The target is a DUF4468 domain-containing protein from Gammaproteobacteria, and the sequence here may be just one domain of it. The site is made of loops: one near the N-terminus, a largely hydrophobic one in the middle of the chain, and a later one mixing polar and nonpolar residues.

Target: MKNIMFSLLLIVSIQGCTSADSVNYPISQSDIQPQTYTFLDLKGDKGELWKKARNHIATVYGDSKEVMRVEDESEGSLIGKGLVQWKMIDSAISPYCYSSYDIRFLAKDGRARLQLELLPGVPAGSECVAWTLPSKYGYDQVLTKFGLMAKKFETSLRGEDSIGSMNDF

Starting nanobody (VHH): QVQLAESGGGLVQPGGSLRLSCSASGGTFPFFLTGWYRQAPGKQRELVASIFVGRKITTNYADSVKGRFTISRDNVEKRVYLEMNNLKPEDTAVYYCNAYSPGGQYWGQGTQVTVSS

A model of the two together, with the target as the first chain:
Amino acid sequence: MKNIMFSLLLIVSIQGCTSADSVNYPISQSDIQPQTYTFLDLKGDKGELWKKARNHIATVYGDSKEVMRVEDESEGSLIGKGLVQWKMIDSAISPYCYSSYDIRFLAKDGRARLQLELLPGVPAGSECVAWTLPSKYGYDQVLTKFGLMAKKFETSLRGEDSIGSMNDF
Amino acid sequence: QVQLAESGGGLVQPGGSLRLSCSASGGTFPFFLTGWYRQAPGKQRELVASIFVGRKITTNYADSVKGRFTISRDNVEKRVYLEMNNLKPEDTAVYYCNAYSPGGQYWGQGTQVTVSS
């Protein structure tokens, strides 16, 4: 009987998100959830995985003006900030908007965790000054891009990066 | 409750000019992307022109109207305009004002433009 009551609450919550106009509304602050990606059965200890992650970030995010804020090899942690682009509407005339997000990474022996979290606010490079929070349409694009970023991150953690291939001298 | 209203349509000869105006009822003009679409009988609604107000103003035009039509926005008067010059019979359509706010997309009722001798 308790499980049936819990299931009914979930159904009510889903109904609130299906309005035809809801994709154009900004999300609420409470809609922002950290996206956490855990990678198990990795080869390498904490220090090796940390270096792979730092090098991945430097290679992939080096074209942006993003800055790593914490690089703590002894704790196996990286903390930084990124920018992500999203379209306001599904049209060729759509403005392109940007949002900031936090990057948090922690390595342990044989495993690692990446967390990406959208930040409210309008970065200096964004034309979309009225969107401190993205539309639902925009946030869905952000979440899709976070998933793709995490997959590329995992590939780097499981393989040898370009710098590692130079170590045989 | 925000409603859009078009004006300035009518009958004009080929080569003539019209100026369409779109206004919003209410106390604010909360639109970041506004524009004009048109629909001829039996055809799909198509973009004519758009104007985005961000850190900079950005305009976009359908290829068929570039150089003949100009979109503009007046934030003081809370209006969007479409200046239509050198009109052609193929410009005959119902013209709709369109606007986006964070709350959604809005359409006017439309104004008829007829280009005929």

Numbering is sequential along each chain, not an antibody scheme. All structures and changes in binding here are predictions, not measurements.

At the start, the binder's CDR1 residues F32 and L33 lie against the target's M88, I89 and W131. CDR2 meets the target's P95 and the P123–V129 stretch, CDR3 reaches I89, Y25, P26 and W131, and framework residues L47 and N60 rest on I93.

The first mutant combines L33F in CDR1 with G103D in CDR3, and it ranks higher than the start. L33 touches only the target's I89, whereas the phenylalanine also reaches M88 and P95, plausibly suiting this greasy surface. D103 loses the glycine's backbone hydrogen bond to the target's Y25 and only grazes it. The pose shifts too: the binder's F52 gains M88 and W131, Y100 hydrogen-bonds to the backbone of N24, and F32 leaves M88. The credit can't be split, and both mutations go into the current lead.

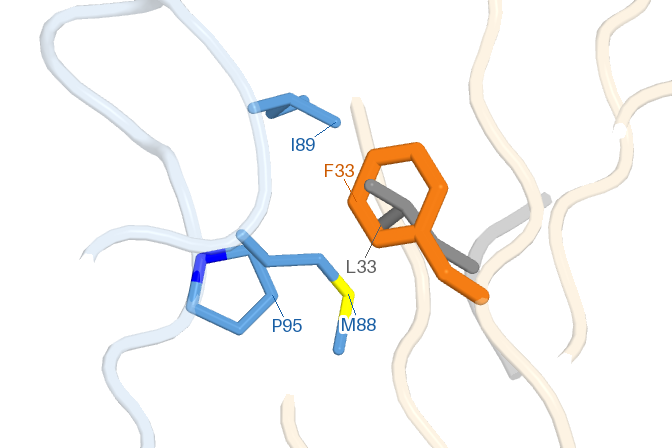
L33F beside the target's M88, I89 and P95, with the old side chain gray, the new one orange and target residues blue. Dashes in these pictures mark polar contacts in a single prediction; some don't hold up in repeat predictions, and the text doesn't count them.

R55F, in CDR2, is strongly disfavored by the calculation. The arginine hydrogen-bonds to the backbone of the target's S126 and lies along E127 and V129, while its own backbone bonds to E127. With phenylalanine, no reliable binding pose emerges. A ring can't donate hydrogen bonds, which is probably what this loop's exposed backbone needs. R55 stays.

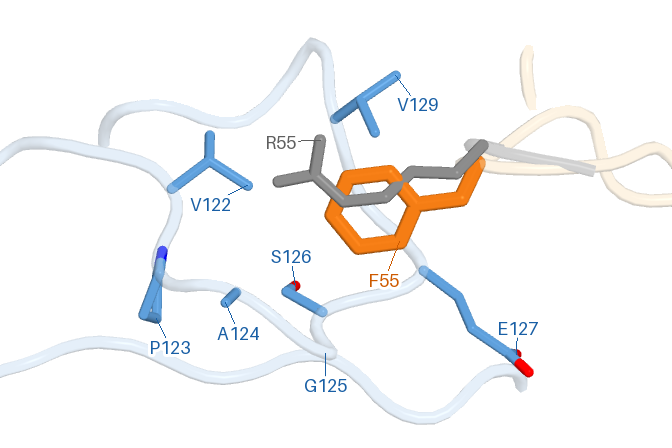
R55F with the target's loop from V122 to E127, plus V129.

With Y100F in CDR3, the mutant ranks higher and becomes the current lead. Removing the hydroxyl costs the hydrogen bond and packing with the target's N24, but the ring remains against M88, I89 and W131. The binder's F33 also loses M88. Lost contacts don't explain a gain, though a wholly nonpolar ring may be easier to bury here.

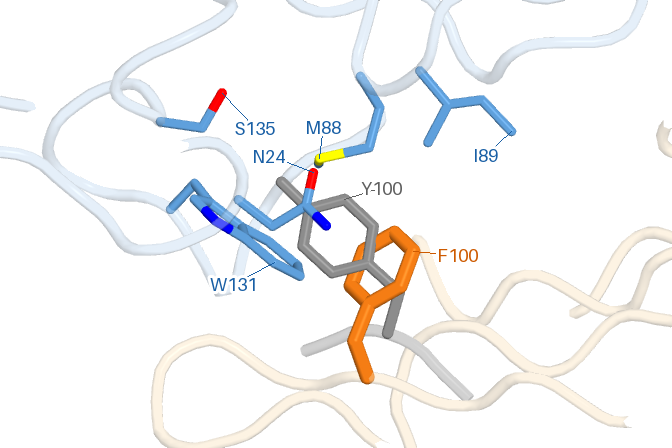
Y100F among the target's N24, M88, I89 and W131.

Pairing F52Y in CDR2 with P102E in CDR3 ranks far lower, so neither is kept. The tyrosine adds a hydrogen bond to the backbone of the target's E127 and retains M88 and C128, but gives up P95 and W131. P102 sits against the target's P26, A130 and W131, whereas glutamate finds no lasting contact. A charge on that nonpolar patch is a likely problem, although either mutation could be responsible.

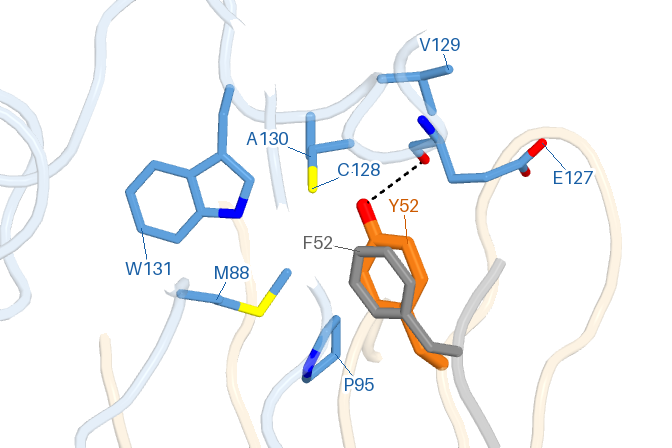
F52Y with the target's M88, P95, E127, C128 and W131.

G54R in CDR2 plus F100L is heavily disfavored, and the current lead stands. G54 only brushes the target's E127 and V129, while F100 covers M88, I89 and W131. The mutant can't be placed with confidence, so I can only guess that arginine crowds the loop or that leucine underfills the ring's space.

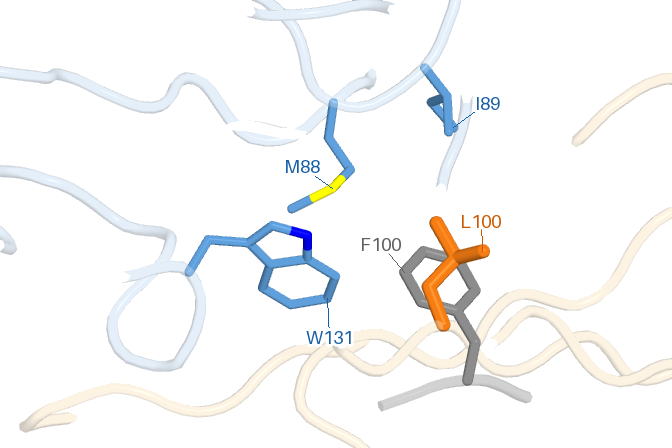
F100L next to the target's M88, I89 and W131.

F52R together with R55V also ranks much lower and is dropped. F52 normally nestles among the target's M88, P95, E127, C128 and W131, and R55 bonds to the backbone of P123, A124 and S126. No dependable pose remains. Putting a charge in a mostly hydrophobic spot and removing the neighboring hydrogen-bond donor could each do harm.

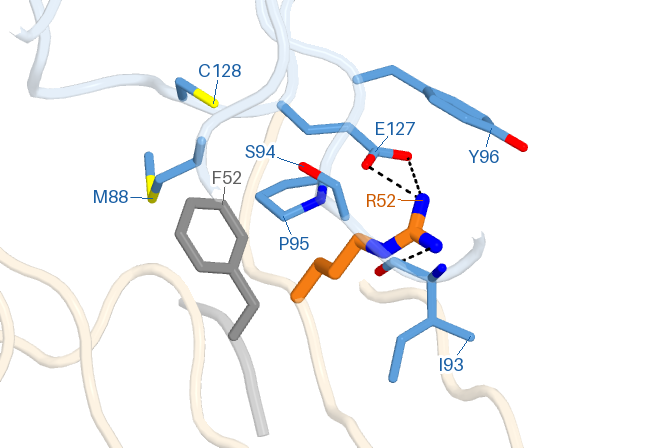
F52R with target residues including M88, P95, E127 and C128.

The calculation favors F52W, which joins the current lead. Tryptophan keeps all of phenylalanine's packing partners and adds a hydrogen bond to the backbone of the target's E127, while the binder's L47 picks up I89. Tyrosine made that bond too, but in a mutant that lost P95 and W131. The indole seems to supply a donor without sacrificing nonpolar coverage.

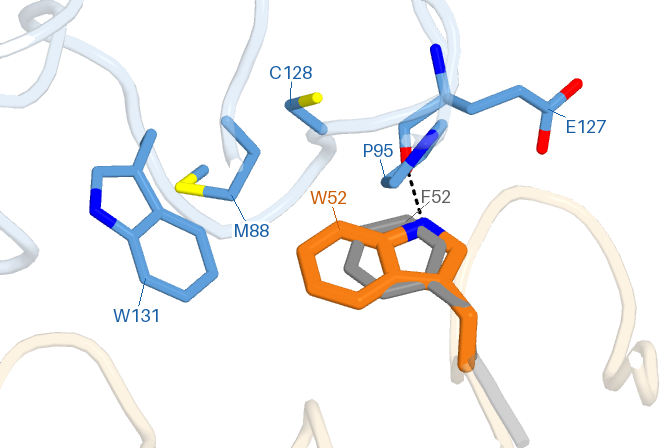
F52W among the target's M88, P95, E127, C128 and W131.

Q105E, in CDR3, leaves the ranking essentially unchanged. Glutamine hydrogen-bonds to the target's N24 and leans on N24 and Y25. Glutamate keeps the N24 bond, moves its packing to S22, and adds a bond to S22 and a backbone bond to Y25. Perhaps the cost of stripping water from a charge offsets these additions. The current lead keeps Q105.

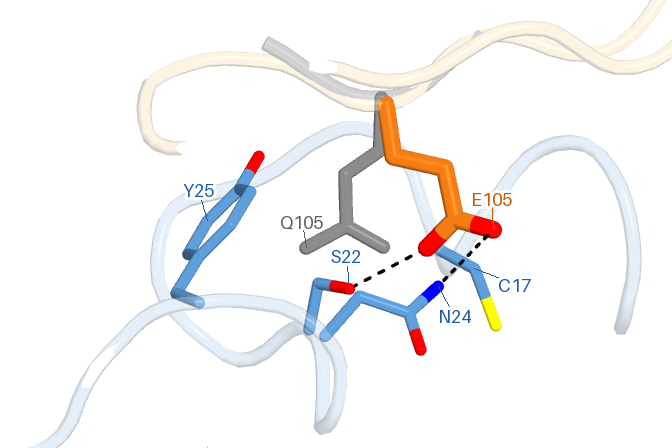
Q105E near the target's S22, N24 and Y25, with the old binder laid onto the new pose.

Combining W52F with Q105E comes out about level with the current lead, which is retained. Phenylalanine loses the target's W131 and the E127 backbone bond, and the binder's L47 leaves I89. E105 makes the same bonds as before, plus a backbone-to-backbone one with the target's S19. That may compensate, but it also suggests tryptophan's advantage depends on context.

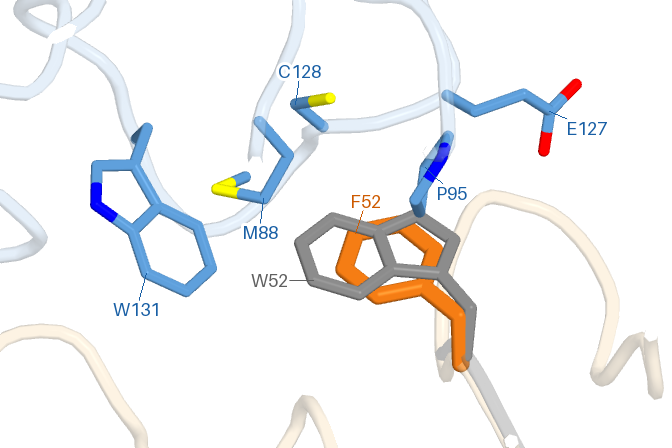
W52F with the target's M88, P95, E127, C128 and W131, the old binder laid onto the new pose.

G104S with Q105E, both in CDR3, is favored, and the pair is carried forward. E105 bonds to the target's S19, S22, N24 and Y25, where glutamine bonded only to N24, and packs against S22 and Y25. Position 104 just skims Y25 as either glycine or serine. Since Q105E alone was neutral, the serine appears to matter, alone or in combination. Its contacts don't show why, but it may steady the loop.

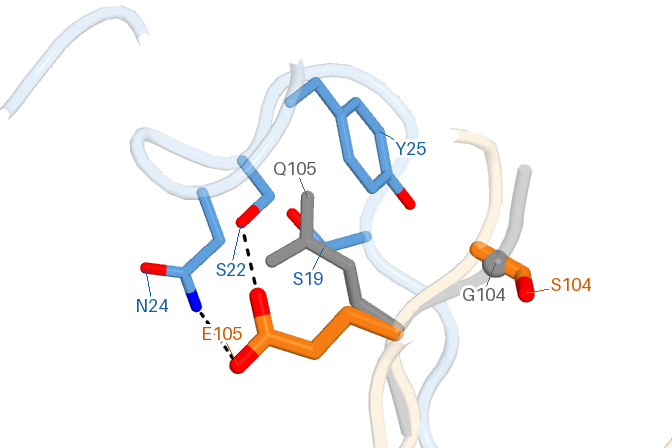
Q105E and G104S by the target's S19, S22, N24 and Y25, with the old binder laid onto the new pose.

For F33Y plus P102I, the ranking falls sharply and the current lead is unchanged. F33 rests on the target's I89, and P102 on P26, A130 and W131, but the mutant has no trustworthy pose. The hydroxyl may be unwelcome beside I89, or CDR3 may need proline's rigidity more than just a hydrophobic side chain.

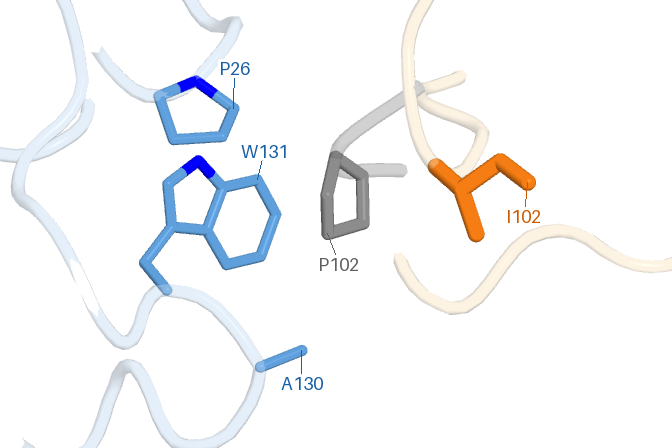
P102I by the target's P26, A130 and W131, with the mutant laid onto the earlier design's pose.

F33L with Y106P in CDR3 is strongly disfavored and discarded. It replaces the rings touching the target's I89 and T18, respectively, and no convincing pose results. Leucine was workable at 33 in the starting design, so proline distorting the end of CDR3 is a reasonable suspect, though unproven.

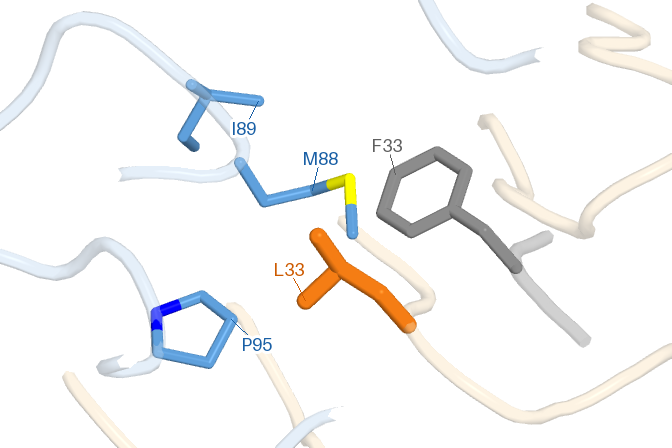
F33L beside the target's M88, I89 and P95.

The mutant carrying F100H and P102L ranks well below the current lead and is set aside. The original residues together cover the target's N24, P26, M88, I89, A130 and W131; with the replacements, the pose is uncertain. Histidine is more polar and leucine frees the backbone, and either might unsettle this patch.

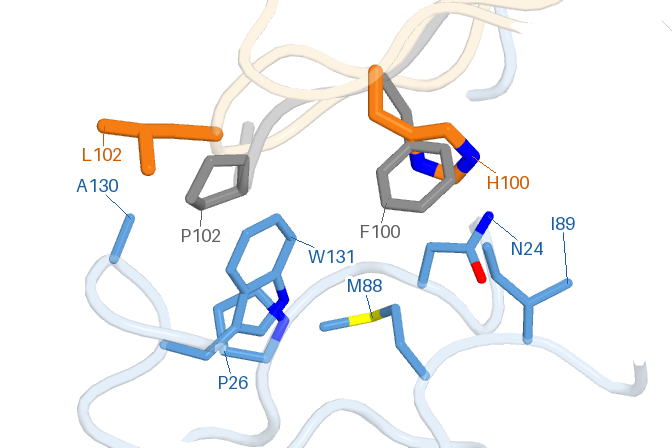
P102L and F100H near the target's P26, M88, I89 and W131, with the mutant laid onto the earlier design's pose.

F33L paired with E105G ranks far lower, so F33 and E105 stay. Again the binder can't be placed reliably. Leucine offers less surface to the target's I89, while glycine removes the side chain that engages S22 and N24 and may loosen the backbone that bonds to S19 and Y25. The effects can't be separated.

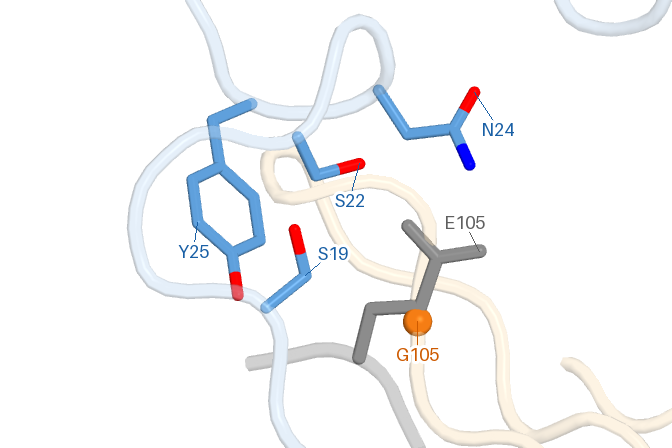
E105G by the target's S19, S22, N24 and Y25, with the mutant laid onto the earlier design's pose.

F32Y, in CDR1, makes no appreciable difference to the ranking. Both rings lie against the target's A130 and W131, and the hydroxyl gains no partner on the target. F32 is kept.

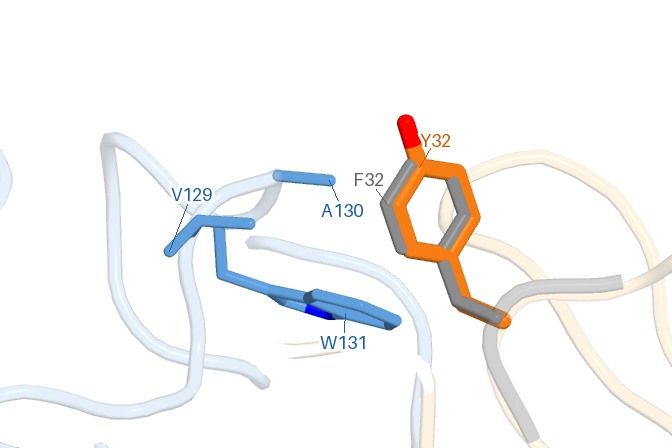
F32Y beside the target's V129, A130 and W131.

The best design overall carries L33F, F52W, Y100F, G103D, G104S and Q105E. It ranks far higher than the start, and its interface is predicted with confidence.

Final sequence: QVQLAESGGGLVQPGGSLRLSCSASGGTFPFFFTGWYRQAPGKQRELVASIWVGRKITTNYADSVKGRFTISRDNVEKRVYLEMNNLKPEDTAVYYCNAFSPDSEYWGQGTQVTVSS

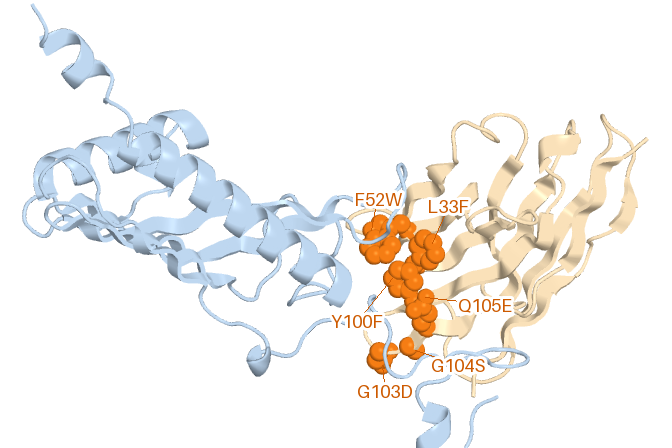
The final complex, with the target pale blue, the binder pale orange and side chains that differ from the start as orange spheres.

The predictions favor a binder that covers the target's M88, I89, P95 and W131 with aromatic side chains: phenylalanine at 33 and 100, tryptophan at 52 (phenylalanine comes close alongside E105), and either phenylalanine or tyrosine at 32. They also favor keeping P102 against the target's P26, A130 and W131. The flanks call for polar partners, with R55 bonding to the P123–S126 backbone and E105, accompanied by S104, engaging S19, S22, N24 and Y25.

The clearest thing to avoid is trading R55 for a hydrophobic residue. Charges at 52 or 102, smaller or more polar residues at 33 or 100, other replacements of P102, and R54, G105 or P106 also look risky, although that evidence comes from paired mutations. Extra hydrogen bonds alone don't guarantee better predicted binding.